# Nanobody mutations at an interface with dTDP-4-dehydrorhamnose 3,5-epimerase

The target was dTDP-4-dehydrorhamnose 3,5-epimerase.

Target sequence: MLIHETPLAGAALIELSELRDERGFFSRSFCREEFERAGLEPAVVQCNLSFNHRAGTLRGFHYQTEPNAEAKTIRCTRGAIYDVIVDLRPDSPTFLRHFGAELTADNRLALHVPRNFAHAYLTLADDTETVYQVSAAYTPGAERGLRWNDPALGVEWPAPVKLVSDKDAGWPLLSEVPAGSR

Starting nanobody, numbered sequentially along the chain: QVQLVESGGGLVQTGGSLRLSCAASGRTFSSYAMGWFRQAPGKEREFVSSIGAVSGMTFYANSVKGRFTISRDNAKNTVYLQMNSLKAEDTAVYYCAALRFFPYYDMEEKYVAYWGQGTQVTVSS

Computed backbone of the complex, before any changes:
Amino acid sequence: MLIHETPLAGAALIELSELRDERGFFSRSFCREEFERAGLEPAVVQCNLSFNHRAGTLRGFHYQTEPNAEAKTIRCTRGAIYDVIVDLRPDSPTFLRHFGAELTADNRLALHVPRNFAHAYLTLADDTETVYQVSAAYTPGAERGLRWNDPALGVEWPAPVKLVSDKDAGWPLLSEVPAGSR
Amino acid sequence: QVQLVESGGGLVQTGGSLRLSCAASGRTFSSYAMGWFRQAPGKEREFVSSIGAVSGMTFYANSVKGRFTISRDNAKNTVYLQMNSLKAEDTAVYYCAALRFFPYYDMEEKYVAYWGQGTQVTVSS
């Protein structure tokens, strides 16, 4: 795997190292030891698949609070997403900054999202599928979110948001939440 | 591997227009975000514009915003830069780039996967 730094320390783009021949290619998409050497979270507790019928479908922003905080590694296996992460680490020099990347079936990029980041994506094509692994189990009581259109974040989404769940549309704005309660 | 070849550079008067093209060959063009950089004489190479691989999302340096338009045609494996209202300050060698990911404003050259060889644009009064 080729592991690229992002402007948000600890978040990384993962490019496949393809071994090609006449049949196609082979590439390792996860390696615990390579993650450890790169300082990425090596634990995998659950693997999830999500499928979206329509372009313009938004999921997030989601995170879980300590002690159930999760790291994620997400890849798009069909179609395309614009994936956005927000640094929620209170002592980080990049606190509340965001980073976005196109993850597609064609580029096969993955994004590694550290613990204490919020995560969202917008689908850019119909019939878009993602797979992701997490370092902590889904824990409903620990789940929190940020509103996708919060003006304090200033995220520029590349297409109109046409579908978002009531839950994801209803996360409190940052101005409505005391800094210590996130 | 991706090979990038720029064309459409030349001499133009202040206030004039040029359209640069970048033809890509080799590995899948459609999987890369694409960009343009430029280098004026005696200056460091600087970011001009970028476009996402799938989204229609574009990004421009402040010095060219409103005057330059980036576009792409994935069927032709080509990215374009339409340059309008050209100024003397736009004189540079313009480089096409295949990007590792679609950047925010702080585009650094370390995120470029492949470079073109460049095309000269000269703006005279």

All structures and outcomes here were computed by a model, and none was measured in the laboratory.

## CDR2 and its neighboring loops

The first nanobody mutant, Met57Tyr with Tyr111Ser, was predicted to destabilize the complex severely. Met57 had rested against target Glu156 and Pro158, while Tyr111 only grazed target residues 5 to 7. The model could not place the mutant reliably. A rigid ring may have fitted poorly where flexible methionine had lain, but neither mutation could be blamed alone. The starting design remained the current lead.

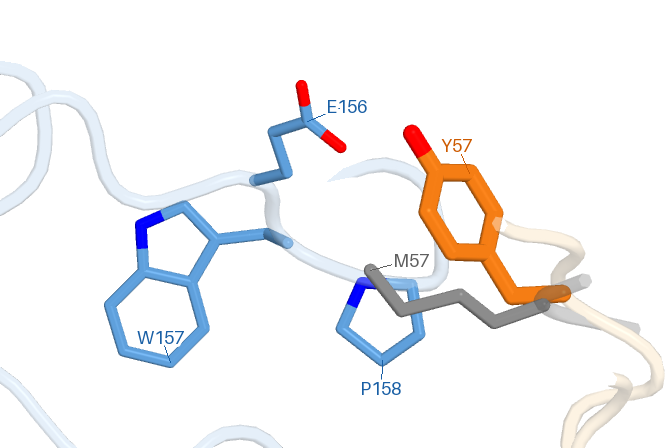
Met57Tyr, with the old side chain in gray, the new one in orange, and target Glu156, Trp157 and Pro158 in blue. Only one of the repeated predictions is pictured each time, with dashes for its possible hydrogen bonds; the text follows the consensus of the predictions, so the two can differ.

Ser30Arg with Tyr104Asn was computed to be favorable. In CDR1, Arg30 turned a marginal contact with target Asp106 into a salt bridge. In CDR3, Tyr104 had lain across target His98, Phe99 and Gly100. The smaller asparagine still touched Phe99 and hydrogen-bonded to His98 and the Gly100 backbone, suggesting that an amide suited this strand. Either mutation could have supplied the gain, and both were carried forward.

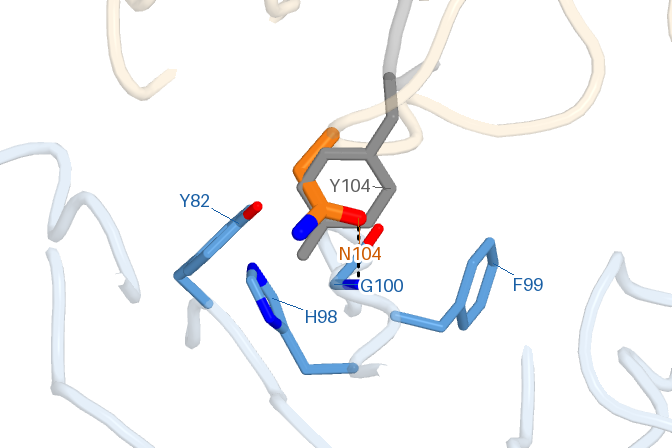
Tyr104Asn beside target Tyr82, His98, Phe99 and Gly100.

Gly52Ala made the nanobody more likely to bind, by the model, and joined the current lead. Like glycine, alanine hardly reached target Glu102. Elsewhere, binder Val54 gained contact with that glutamate and Arg100 hydrogen-bonded to target His4, although the Arg30 salt bridge and some packing disappeared. Alanine restricts backbone freedom, so it may have acted indirectly by shaping CDR2.

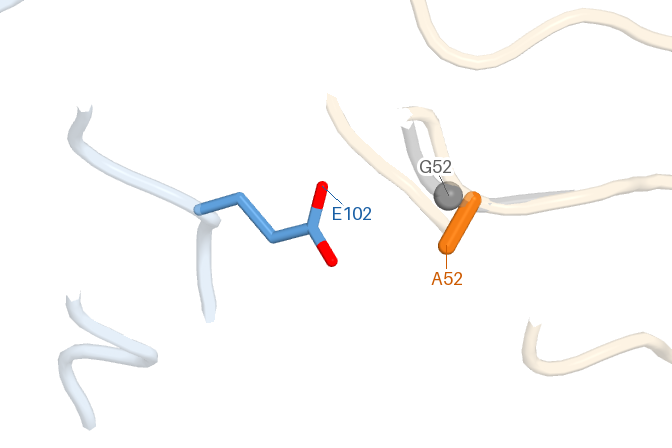
Gly52Ala near target Glu102.

## CDR3 and the target's N-terminal strands

Arg100Lys was expected to hurt and was not kept. Arginine had both packed against and hydrogen-bonded to target His4, whereas lysine retained only the packing. Losing a polar interaction without a replacement was a plausible cause.

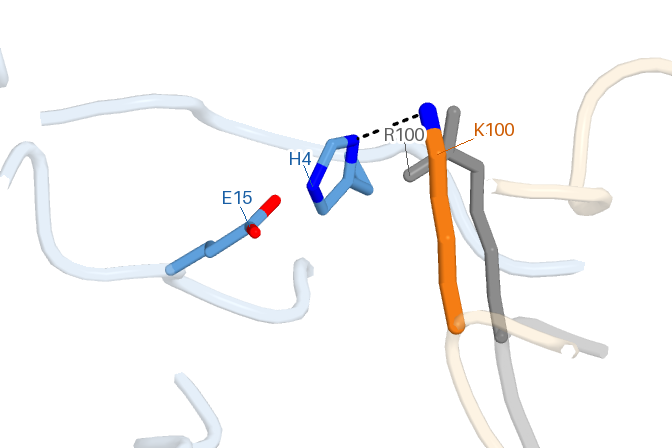
Arg100Lys with target His4 and Glu15.

Ala53Tyr with Lys110Arg left predicted stability about the same. Tyr53 preserved the backbone hydrogen bond to target Glu102, and Arg110 formed a salt bridge with target Glu5, which lysine had only brushed. Binder Arg30 regained its salt bridge, but Arg100 lost its hold on target His4, and Phe101 left target Phe99. Gains and losses may have canceled, and the current lead stood.

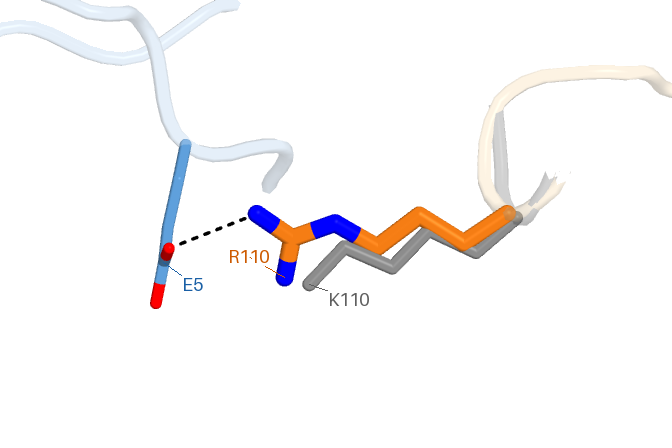
Lys110Arg near target Glu5, with the old binder laid onto the new pose.

Arg100Lys with Pro103Thr was predicted to stabilize the complex greatly. The nanobody shifted, and position 100 traded its contacts with target His4 for a salt bridge with target Glu15. Thr103 settled against target Phe99, where proline had made no lasting contact. Binder Phe101 moved from target Phe99 to His4, and CDR2 gained packing against target Tyr82 and Leu124.

Because Arg100Lys alone had been unfavorable in the same background, Pro103Thr made the difference between the two mutants. Removing the proline ring perhaps freed CDR3 to rearrange, although threonine was never tested with Arg100. Both mutations entered the current lead.

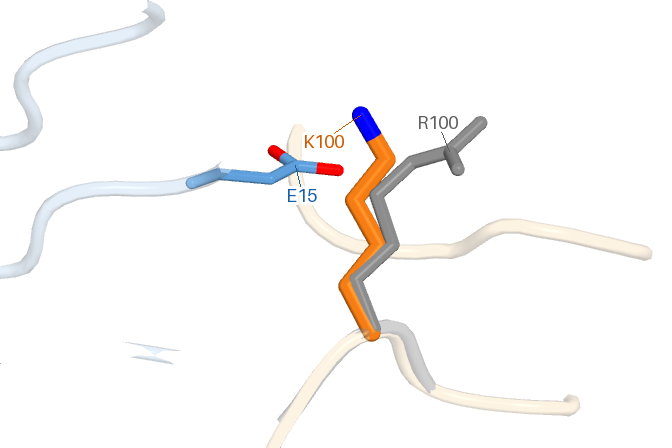
Arg100Lys near target Glu15, with the old binder superimposed on the new pose.

## The surface around target Glu102

Ser55Phe was computed to be unfavorable and was discarded. Serine had hydrogen-bonded to target Glu102 through both backbone and side chain while touching target Leu124 and Pro158. Phenylalanine lay against target Pro158 and Ala159 instead, and this packing apparently could not repay the lost hydrogen bonds.

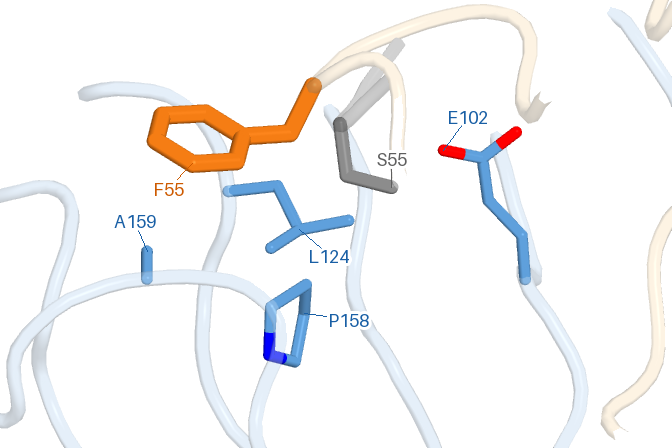
Ser55Phe among target Glu102, Leu124, Pro158 and Ala159.

With Ala52Lys and Thr103Leu, the model found binding far less likely and gave no dependable arrangement of the complex. Ala52 had sat just within reach of target Glu102, and Thr103 against target Phe99. The larger side chains may have crowded the interface, but their effects could not be separated. Neither was retained.

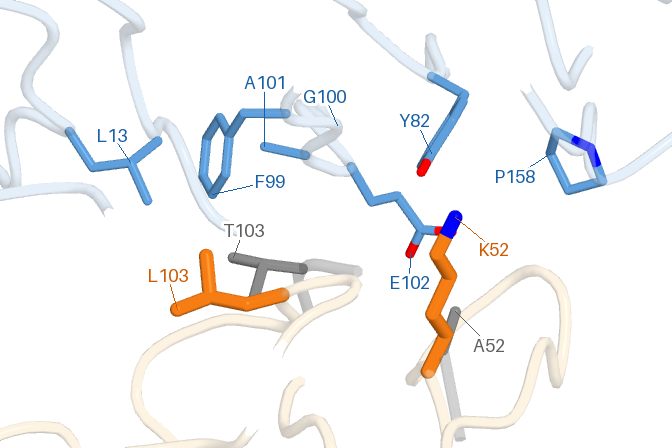
Thr103Leu and Ala52Lys with target Leu13, Tyr82, Phe99 to Glu102, and Pro158.

Val54Leu with Tyr111His was expected neither to help nor to hurt. Leu54 kept the backbone hydrogen bond to target Glu102 but exchanged packing against target Ala80, Glu102 and Leu124 for Thr104. His111 largely withdrew from target His4, which tyrosine had contacted. Both positions seemed tolerant, and the current lead was unchanged.

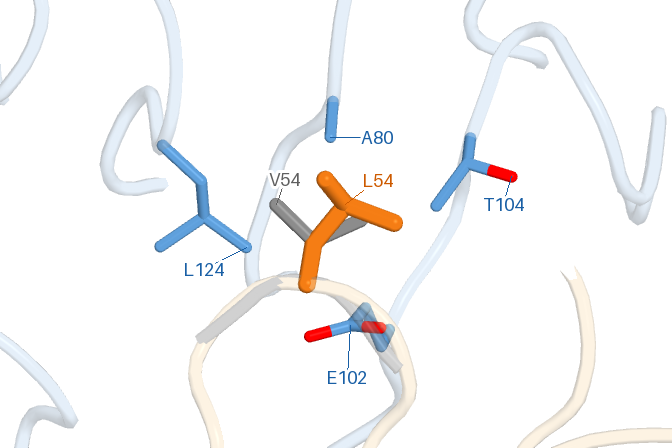
Val54Leu beside target Ala80, Glu102, Thr104 and Leu124.

## CDR3 from residue 102 to 111

Phe102Trp with Thr103Val was computed to be roughly neutral and was not adopted. Trp102 preserved a backbone-to-backbone hydrogen bond with target Glu102 and added packing against that residue and target Tyr82. Val103, similar in shape to threonine, stayed on target Phe99 and also reached Ala101. The contacts did not explain why the extra packing brought no gain.

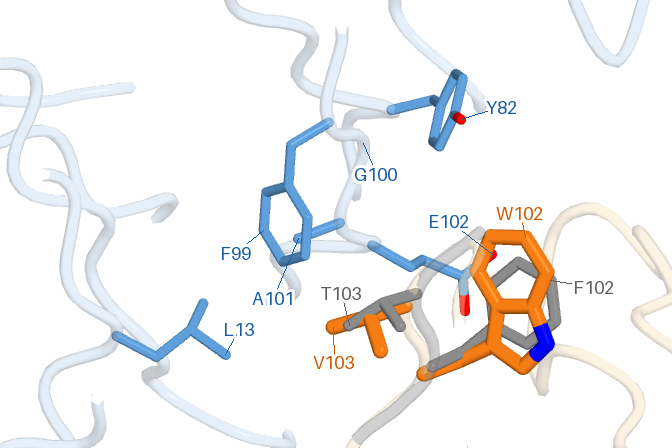
Phe102Trp and Thr103Val with target Leu13, Tyr82, and Phe99 to Glu102.

Pairing Thr103Val with Tyr105Glu made little difference to predicted binding. Valine behaved as before. Tyr105 had hydrogen-bonded to target Arg97 and the His98 backbone; glutamate instead formed a salt bridge with Arg97 and kept the packing against target Pro7 and Phe99. One polar arrangement may have substituted for the other. The current lead stayed in place.

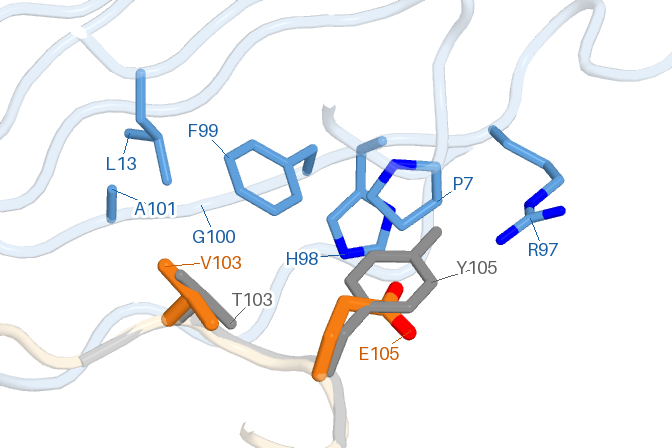
Tyr105Glu and Thr103Val with target Pro7, Leu13, and Arg97 to Ala101.

The Tyr111Arg mutant was about as likely to bind as the current lead, by the model, and did not replace it. Arginine maintained the contact with target His4 and added a hydrogen bond to the target Glu5 backbone. Competition from water may have made that bond worth little.

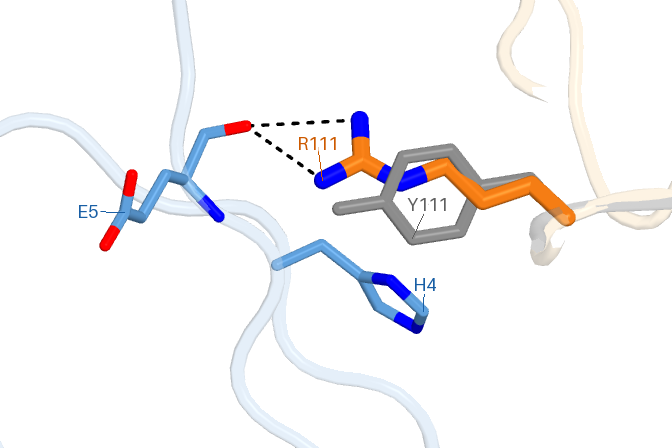
Tyr111Arg next to target His4 and Glu5.

## The tip of CDR2

Together, Ala53Pro and Ser55Asn were predicted to destabilize the complex and were set aside. Proline, which has no backbone NH, touched target Glu102 but lost alanine's hydrogen bond to it. Asn55 gave up serine's bonds to the same glutamate and its contact with target Leu124, bonding to the target Pro158 backbone instead. Either mutation could have contributed by disturbing the network around Glu102.

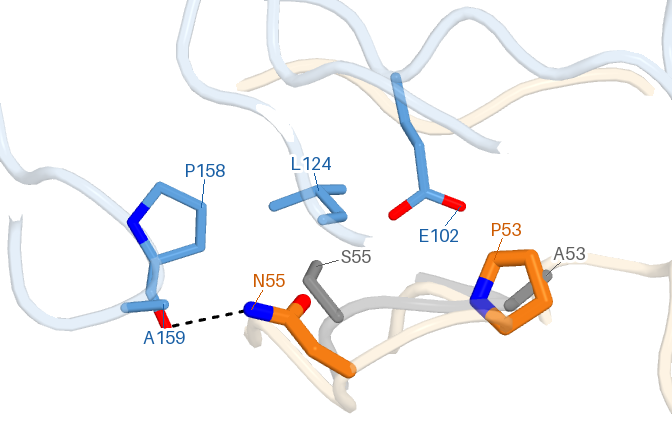
Ser55Asn and Ala53Pro with target Glu102, Leu124, Pro158 and Ala159.

For Val54Tyr with Tyr111His, computed stability was essentially unchanged. Tyr54 retained valine's packing and backbone hydrogen bond and extended to target Ala125, while His111 again only skimmed target His4. Position 54 appeared to have room for a ring without needing one. Neither mutation was carried forward.

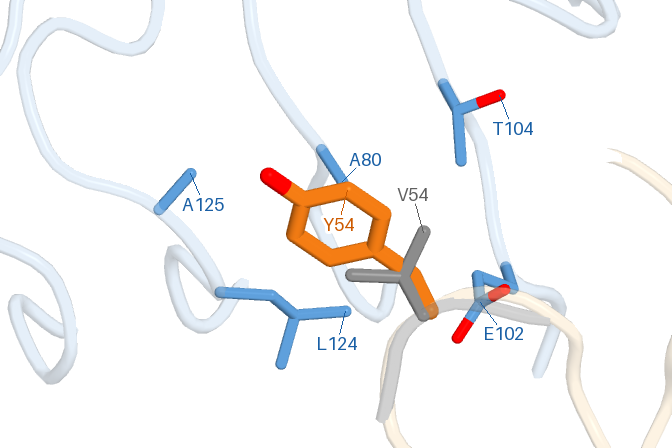
Val54Tyr among target Ala80, Glu102, Thr104, Leu124 and Ala125.

Ser55Asn with Tyr105Phe was expected to hurt. Asn55 kept only its packing against target Pro158. Phe105 remained on target Pro7 and Phe99 but, lacking a hydroxyl, lost the hydrogen bonds to target Arg97 and His98. Both positions shed polar contacts, so the penalty could not be assigned to either, and the mutant was dropped.

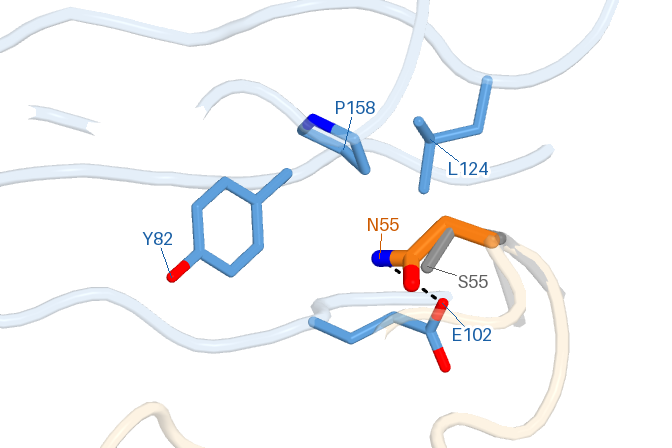
Ser55Asn with target Tyr82, Glu102, Leu124 and Pro158.

Ser55Tyr with Thr103Val lowered the modeled likelihood of binding and was also dropped. Like phenylalanine, Tyr55 lay against target Pro158 and Ala159 and lost the bonds to Glu102. Val103 again touched target Phe99 and Ala101. Since valine had been tolerated in other mutants, losing serine was the likelier cause.

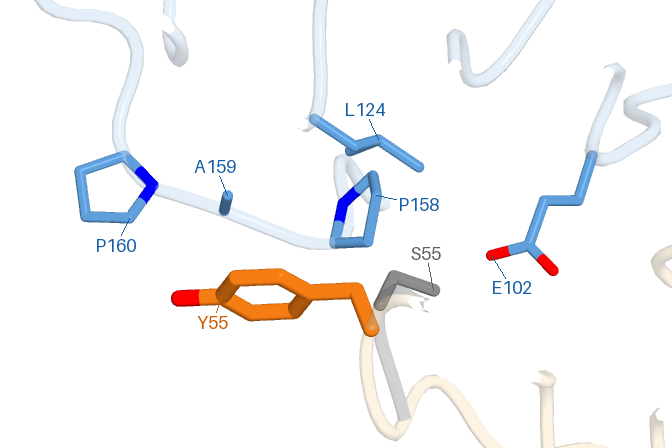
Ser55Tyr with target Glu102, Leu124, Pro158, Ala159 and Pro160.

## The interface as a whole

The best design combined Ser30Arg, Gly52Ala, Arg100Lys, Pro103Thr and Tyr104Asn. Its interface was modeled with confidence, and it was predicted to be far more likely to bind than the starting nanobody.

Final sequence: QVQLVESGGGLVQTGGSLRLSCAASGRTFRSYAMGWFRQAPGKEREFVSSIAAVSGMTFYANSVKGRFTISRDNAKNTVYLQMNSLKAEDTAVYYCAALKFFTNYDMEEKYVAYWGQGTQVTVSS

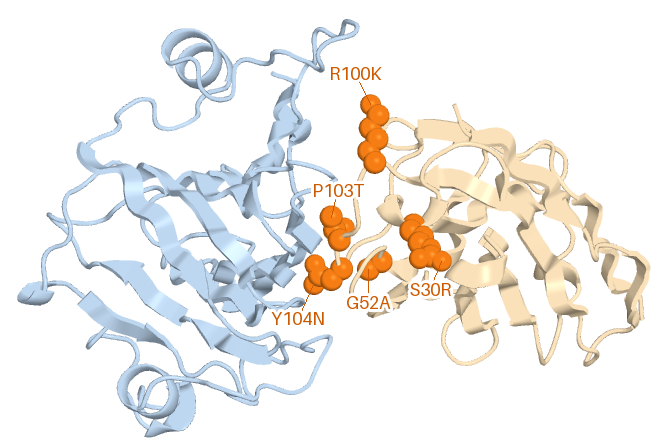
The final complex, with the target in pale blue, the binder in pale orange, and side chains that differ from the start as orange spheres.

The predictions favored a binder that surrounded target Glu102 with hydrogen bonds, using the backbone of binder residues 53 to 55 and 102 and the hydroxyl of Ser55. Nonpolar Val54 and Met57 packed alongside, with a small alanine at 52. In CDR3, they favored Lys100 opposite target Glu15 when accompanied by Thr103, for which the similarly shaped valine seemed an acceptable substitute. Binder Phe101 covered target His4, Leu13 and Leu109, Asn104 bonded to the target Gly100 backbone, and position 105 appeared to suit a polar partner for target Arg97.

Extra bulk at binder positions 54 and 102 brought no evident benefit, nor did arginine at 110 or 111. The predictions argued most consistently against replacing Ser55, since every mutant that did so fared worse, and most strongly against the pairs Met57Tyr with Tyr111Ser and Ala52Lys with Thr103Leu.